# Fitting a helical minibinder to a hydrogenase expression/formation protein

The site considered here, on a hydrogenase expression/formation protein from Pseudomonadota, posed a problem of mixed chemistry. Aliphatic and aromatic side chains lay among acidic and basic ones, so a binder had to cover nonpolar surface while accommodating charges that are costly to remove from water. All structures were computed, and the effect of each change was inferred from the predicted interface rather than measured.

Target sequence: MNDYAAPNLDSLAALLERQALRHGIACVDAAGLDAFVAKGGDVLILLTEDPARSPETWDVAVILPEILKTCGRRLRAAALMPADSREVAARYGITRYPAQLFLRDGGYVGVLEGMLDWDAWGGAVARKLALPVGRAPSIGIPVRGPASDSACH

Starting minibinder sequence: SREEELYRIMREILREARREIENEDIYEMIEGLLEELVERLIMIERGEADEETRREARLLIKRLRKIFRVLGLDFLIEILEEMR

Computed backbone of the complex, before any changes:
């Protein structure tokens, strides 16, 4: 059976191990992600789902090394298996997989979620890397009062 | 026959992908998806496909189209459309 047509959790684990060995995309759990991020700089964190439910998770994970090559900046990358991805995704309000979370020096920069972000991946990555550090998306409207400046959330 | 044409188109895509793509995991992904797609398209041609088979074929085409676009290989999207 061709793992690339019908991947499962074991295939994903093996793929992420290959990506770490061959392409420097660290495969970490949620605690290891904290250490990875603490080293600083711009990072891309691939959050995954069971490939049986999300075939696009597999496609993204396979292609990611080539996308990283096309970035005009040094960008460190890590990927997490689905259980650890759910923990991290909850921190940032991320609900669609696969997701590419962008952090800079531990601060939130942006996210590319799901299928809708794929058609222009290279440009989308470049645009995310150009964003300032900010707050992760939330469900509420930021509240500052009518006369206050932008310092209130 | 249409079946022979589908295999010819698959071989053409794979020949070009081998020339353009150095990453073996990516090449093998494209090969696997195309093999699954051609199997389903042949079932459709023979009148042997159920609705799930038709849905799977549409999803495989969608995935391949996205992969080629992401890799900057839009000319392969044009060749893939010949399978329709």
């Amino acid at each position: 059976m061709n793992d690339y047509a019908a991947p499962n959790l074991d295939s994903l684990a093996a793929l992420l191990e290959r990506q770490a060995l061959r392409h420097g995309i660290a495969c970490v759990d949620a605690a290891g992600l904290d250490a990875f991020v603490a080293k600083g700089g711009d990072v891309l964190i691939l959050l995954t789902e069971d490939p049986a439910r999300s075939p696009e998770t597999w496609d993204v994970a396979v292609i990611l090394p080539e996308i990283l090559k096309t970035c005009g900046r040094r960008l460190r990358a890590a990927a997490l298996m689905p259980a650890d991805s759910r923990e991290v995704a909850a921190r940032y309000g991320i609900t669609r997989y696969p997701a590419q979370l962008f952090l800079r020096d531990g601060g939130y920069v942006g996210v590319l979620e799901g299928m809708l972000d794929w058609d222009a991946w290279g440009g989308a990555v470049a645009r995310k890397l150009a964003l300032p550090v900010g707050r992760a998306p939330s469900i509420g409207i930021p509240v500052r009062g009518p006369a206050s400046d932008s310092a209130c959330h | 026959s249409r079946e022979e044409e589908l295999y010819r188109i698959m071989r053409e895509i794979l020949r070009e992908a081998r020339r353009e793509i150095e990453n073996e995991d990516i090449y093998e992904m494209i090969e696997g998806l195309l093999e699954e797609l051609v199997e389903r398209l042949i079932m459709i041609e023979r009148g042997e496909a159920d609705e799930e088979t038709r849905r799977e074929a549409r999803l495989l085409i969608k995935r391949l189209r996205k992969i080629f676009r992401v890799l900057g290989l839009d000319f392969l999207i044009e060749i893939l459309e010949e399978m329709r």

The 84-residue binder faced the target with its second and third helices. Each variant was made from the best design so far. Positions and residues below are the binder's unless assigned to the target.

## 1. Positions 25 and 63

The first variant combined D to A at position 25 with R to Q at position 63. D25, in helix 2, had hydrogen-bonded to target Y4 and formed salt bridges with target R18 and R22, while R63, in helix 3, had paired with target D59. Together the changes were predicted to disfavor binding strongly. No reliable binding pose emerged, possibly because both helices lost charge pairing, although the two effects could not be separated.

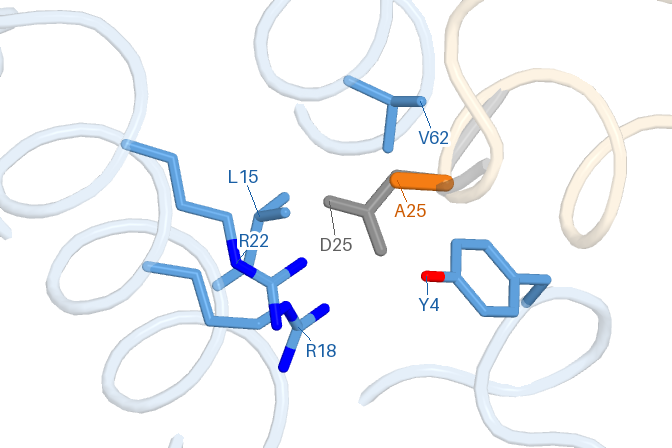
D to A at position 25, laid onto the earlier pose near target Y4, R18 and R22, with the old side chain gray, the new one orange and target residues blue. In every panel, a dashed line is a polar contact in that particular model; the discussion ignores those that don't recur across predictions.

## 2. Positions 36 and 71

E to H at position 36 accompanied L to F at position 71. E36, in helix 2, had rested on target A5, and L71, in helix 3, on target I63 and E66. Predicted affinity was reduced. H36 still met target A5, whereas F71 kept only target I63, and target E66 now hydrogen-bonded to binder N23. The rigid ring may have fitted less well than leucine, but histidine could also have contributed.

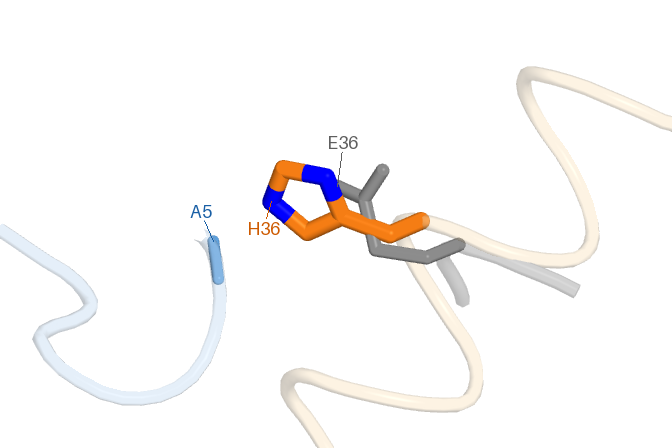
E to H at position 36, beside target A5.

## 3. Position 63

R to Y at position 63 replaced the arginine paired with target D59. The modelled grip on the target loosened greatly, and the binder could not be placed with confidence. Tyrosine, like glutamine before it, lacked a positive charge, suggesting that this salt bridge helped to locate helix 3.

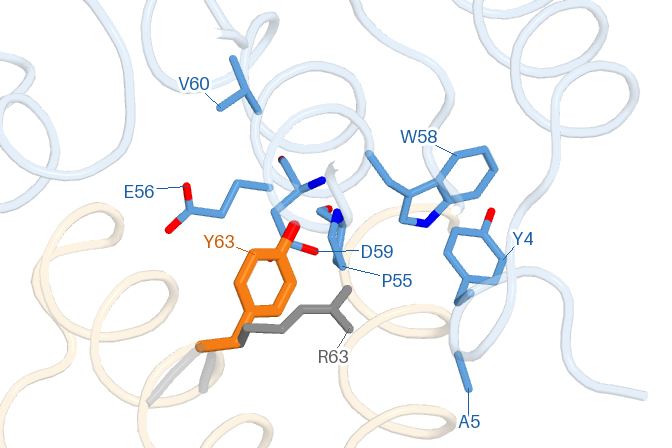
R to Y at position 63, laid onto the earlier pose near target P55, E56 and D59.

## 4. Position 28

E to R at position 28 reversed the charge of a helix 2 residue lying against target Y4. Predicted recognition of the target was better, and R28 was carried forward. Arginine touched the same tyrosine, so the contacts did not explain the gain, though a cation can interact favorably with an aromatic ring.

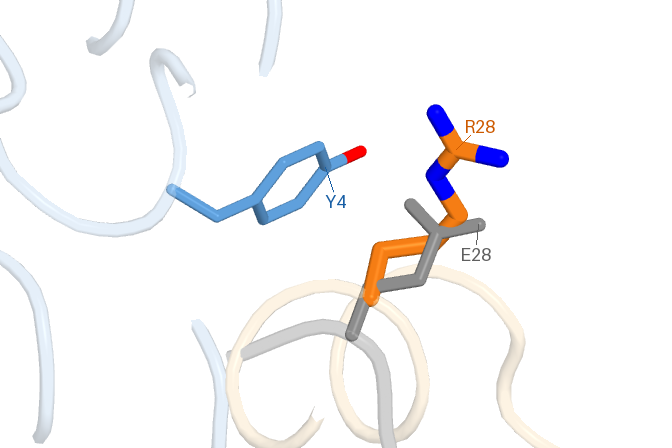
E to R at position 28, beside target Y4.

## 5. Positions 25 and 35

D to N at position 25 was paired with E to A at position 35. D25 had touched target Y4 and L15 and paired with target R18 and R22; E35, also in helix 2, had only grazed target N2. Of the two designs, the best so far was by far the better predicted binder. N25 kept the hydrogen bond to target Y4 but lost the salt bridges, and A35 made no lasting contact. Because asparagine nearly matches aspartate in shape, the missing charge was a likely cause, though not an isolated one.

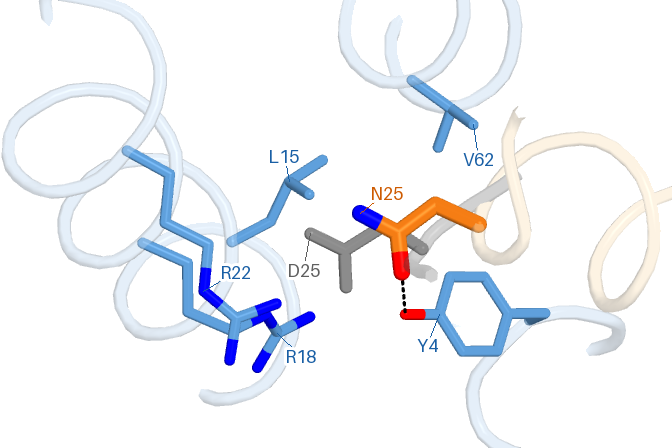
D to N at position 25, with target Y4, L15, R18 and R22.

## 6. Position 70

V to F at position 70 enlarged a helix 3 residue nestled against target W118 and W121. The change was predicted to disfavor binding. F70 additionally reached target I63 and I67, but binder R69 stopped packing against target D119. In this sequence, accommodating the ring may have disturbed its surroundings.

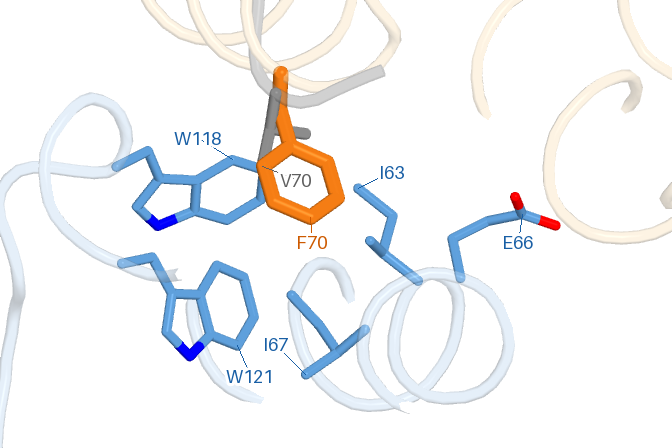
V to F at position 70, among target I63, I67, W118 and W121.

## 7. Position 29

M to A at position 29 shortened a helix 2 side chain that had spanned target Y4, D59, V62 and I63. Computed affinity was essentially unchanged, and M29 was retained. Alanine merely brushed target V62, which suggested that methionine's broad contact brought little net benefit.

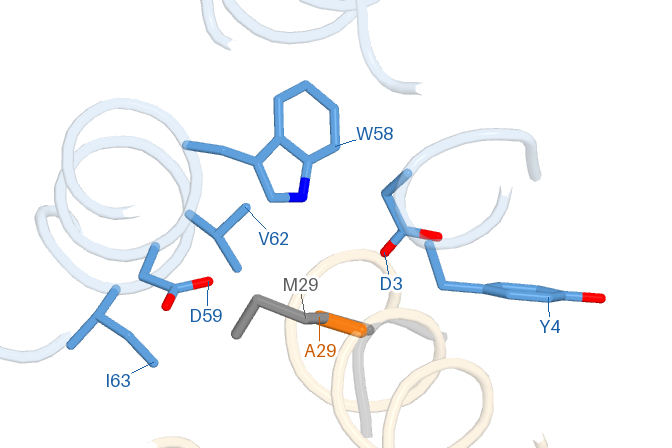
M to A at position 29, facing target Y4, D59, V62 and I63.

## 8. Position 23

N to D at position 23 placed a charge on a loop residue hydrogen-bonded to target H23. The predicted grip neither tightened nor loosened appreciably, and N23 stayed. D23 preserved the bond but lay near target E66, where repulsion between like charges may have offset any benefit.

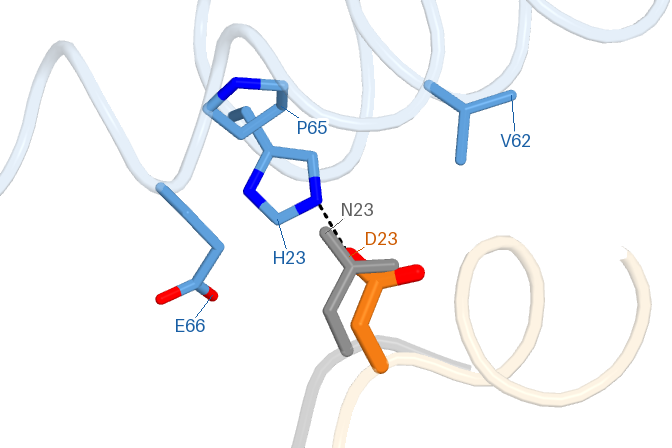
N to D at position 23, near target H23 and E66.

## 9. Positions 69 and 70

R to N at position 69 came with V to W at position 70. In helix 3, R69 had formed a salt bridge with target D119, and V70 had touched target W118 and W121. Predicted recognition was intact, but the changes were not adopted. N69 hydrogen-bonded to the backbone of target W118, while W70 spread across target D59, V60, I63, M115 and W121. These contacts may have compensated for the lost ion pair.

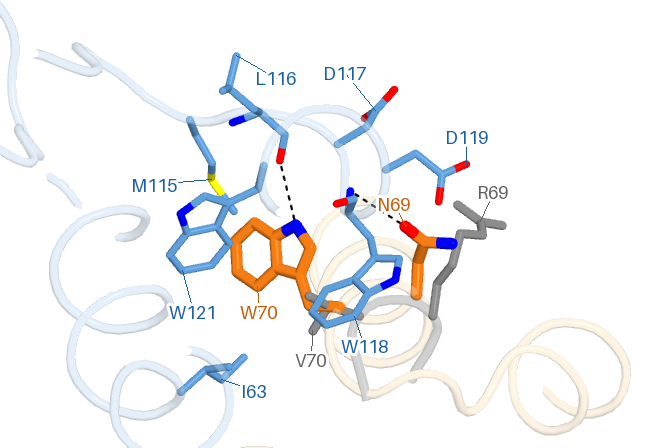
R to N at position 69 and V to W at position 70, with target I63, M115, W118, D119 and W121.

## 10. Positions 25 and 33

D to M at position 25 and L to M at position 33 altered helix 2. D25 had paired with target R18 and R22, whereas L33 had scarcely reached target A5. The best design so far was much the stronger predicted binder. M25 lay against target L15, R18 and V62, M33 made only glancing contacts, and binder R28 left target Y4. Nonpolar packing apparently failed to replace the salt bridges, although both changes could have mattered.

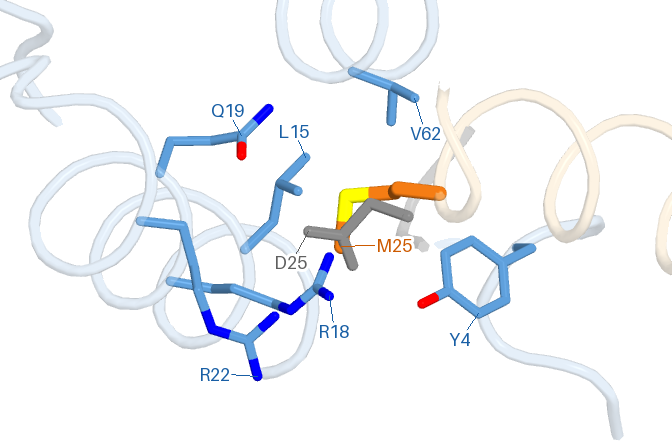
D to M at position 25, among target L15, R18, R22 and V62.

## 11. Positions 26 and 71

I to W at position 26 was combined with L to Y at position 71. I26, in helix 2, had covered target V62, I63 and E66, and L71 had met target E66. The pair strongly disfavored predicted binding. W26 kept the same partners, while Y71 shifted to target I63. Aromatic bulk may have crowded this patch, as suspected for F71, but neither change was examined alone.

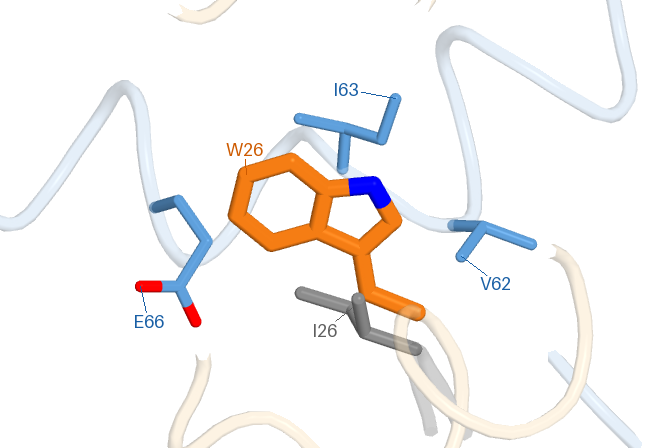
I to W at position 26, against target V62, I63 and E66.

## 12. Positions 23 and 69

N to F at position 23 and R to H at position 69 replaced, respectively, the hydrogen-bonding partner of target H23 and the ionic partner of target D119. Expected affinity fell. F23 contacted target H23, P65, E66 and K69, but H69 hardly reached target D119. The added packing seemingly did not repay the polar interactions lost across both positions.

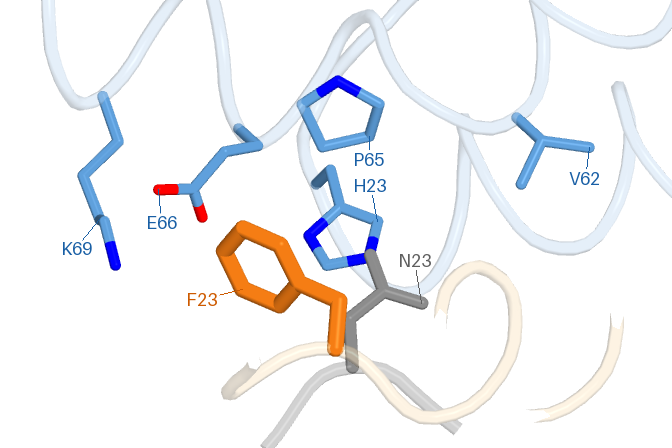
N to F at position 23, with target H23, P65, E66 and K69.

## 13. Position 25

D to P at position 25 removed the carboxylate that had engaged target Y4, R18 and R22. The computed grip loosened sharply. Proline touched target Y4 and R18 without a hydrogen bond or salt bridge. It might also have strained the helix, but loss of charge was the explanation shared with the earlier replacements.

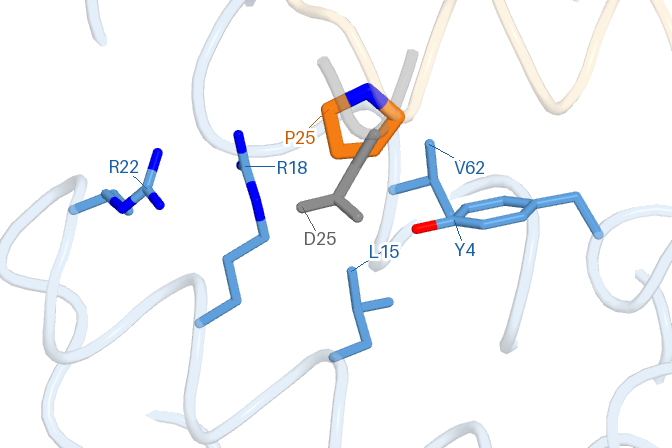
D to P at position 25, near target Y4, R18 and R22.

## 14. Position 33

L to H at position 33 put a polar ring where leucine had only skimmed target A5. Modelled recognition was better, and H33 joined R28 in the best design so far. Histidine hydrogen-bonded to target D59, while binder K66 gained contact with target M115 and binder I67 with target D59. The new bond probably mattered most, since those additional contacts had also appeared in poorer variants.

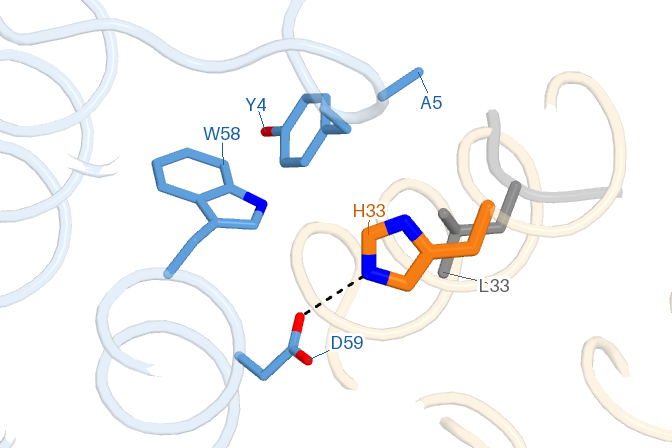
L to H at position 33, with target A5 and D59.

## 15. Position 29

M to A at position 29 was now made alongside H33, where methionine had lain across target W58, D59, V62 and I63. Neither design was clearly the better predicted binder, so M29 remained. A29 kept only target V62, and binder L71 gained target I63. The long side chain again appeared dispensable.

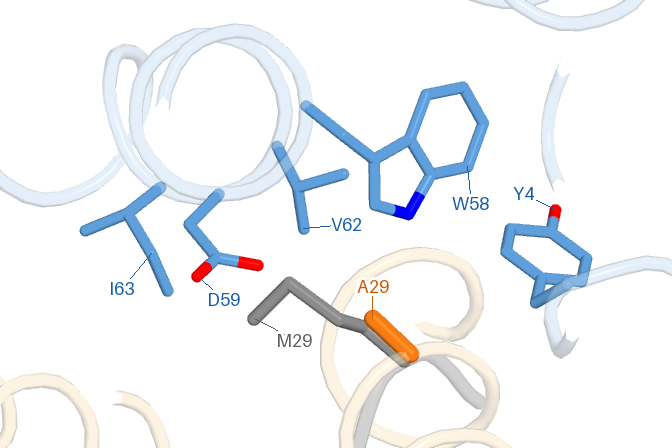
M to A at position 29, facing target W58, D59, V62 and I63.

## 16. Positions 29 and 70

M to A at position 29 was joined by V to F at position 70. M29 had covered target W58, D59, V62 and I63, and V70 had met target I67, W118 and W121. The combination was predicted to favor binding, and both changes were carried forward. A29 touched target V62, while F70 lay against target I63, E66, I67 and W121.

Since alanine alone had been neutral, phenylalanine appeared helpful here despite its earlier cost. Removing methionine may have freed room around target I63, although H33 had also been absent from variant 6 and could have made the difference.

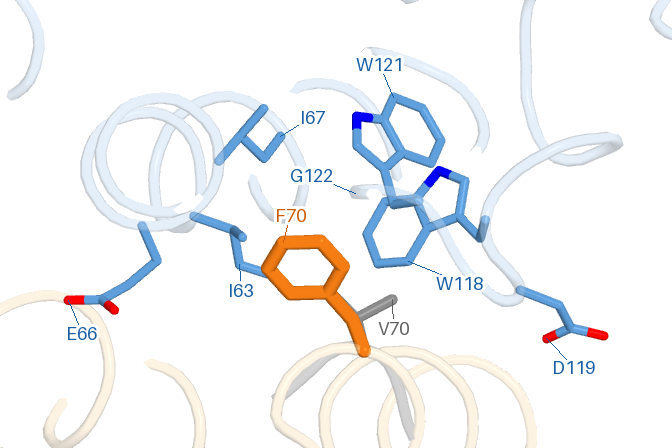
V to F at position 70, among target I63, E66, I67 and W121.

## 17. Positions 23 and 32

N to M at position 23 accompanied G to T at position 32. N23 had lightly touched target H23, P65 and E66, and G32, in helix 2, had grazed target A5. Predicted affinity was greatly reduced. Yet M23 packed more fully against the same residues, and T32 hydrogen-bonded to target N2 and met target Y4 and A5. The contacts did not account for the loss.

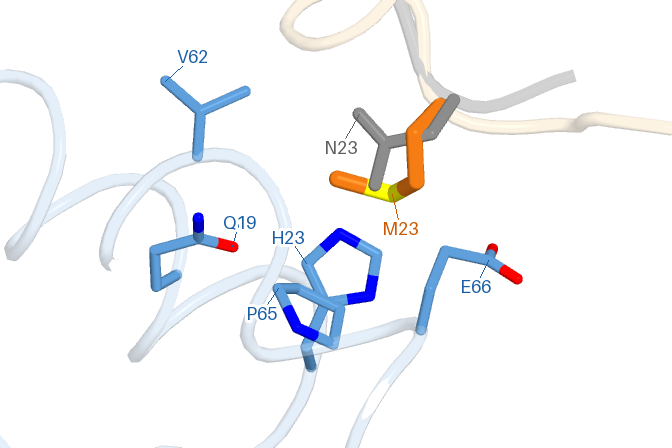
N to M at position 23, near target H23, P65 and E66.

## 18. Positions 28 and 36

R to Y at position 28 and E to K at position 36 replaced residues resting on target Y4 and A5, respectively. The modelled grip stayed about the same, and neither change was kept. Both contacts persisted, and K36 added a hydrogen bond to the backbone of target A5. Either both changes were tolerated or their effects cancelled.

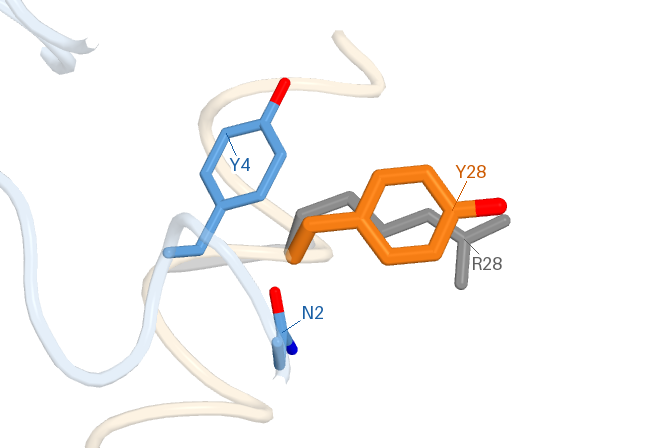
R to Y at position 28, beside target N2 and Y4.

## 19. Position 25

D to V at position 25 replaced the aspartate that had hydrogen-bonded to target Y4, touched target L15 and paired with target R18. Predicted recognition was far poorer, and no dependable pose was found. The gains elsewhere had apparently not relieved the need for this carboxylate.

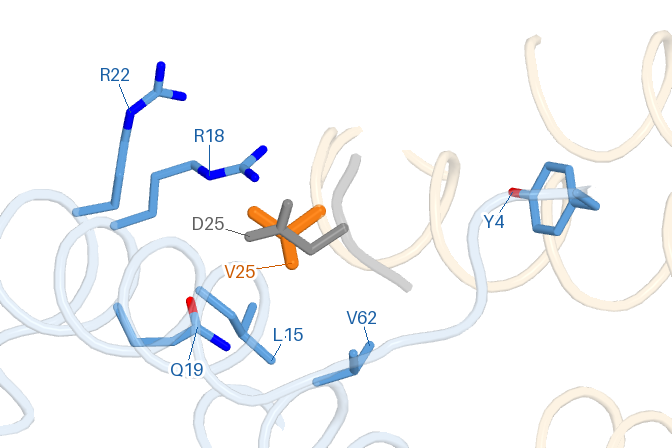
D to V at position 25, laid onto the earlier pose near target Y4, L15, R18 and R22.

## The resulting design and the preferences of the site

Variant 16 was the best overall, carrying R28, A29, H33 and F70. It was predicted to bind far better than the starting design, with a confidently modelled interface.

Final sequence: SREEELYRIMREILREARREIENEDIYRAIEGHLEELVERLIMIERGEADEETRREARLLIKRLRKIFRFLGLDFLIEILEEMR

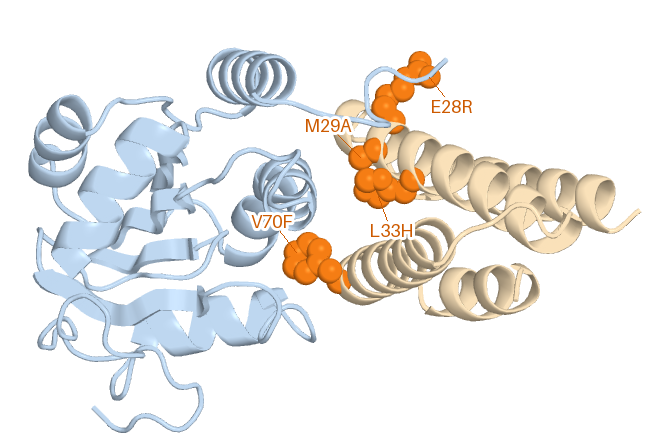
The final complex, with the target pale blue, the binder pale orange and side chains that differ from the start as orange spheres.

Above all, the predictions favored complementary charges on both helices: aspartate at position 25, facing target Y4 and R18, and arginine at position 63, facing target D59. Every variant lacking either fared far worse. They also favored histidine at position 33, hydrogen-bonded to target D59, and arginine over glutamate at position 28, beside target Y4.

Over the nonpolar surface around target V62, I63, I67 and W121, the preferred design kept aliphatic residues at positions 26 and 71 and placed phenylalanine at position 70, where it helped only in the company of A29 and H33. The predictions weighed against aromatic residues at positions 26 and 71 and large nonpolar residues at position 23, although that evidence came from paired changes. Added contact alone was a poor guide, and the favored binder fitted its nonpolar side chains to the site while preserving the charged anchors at positions 25 and 63.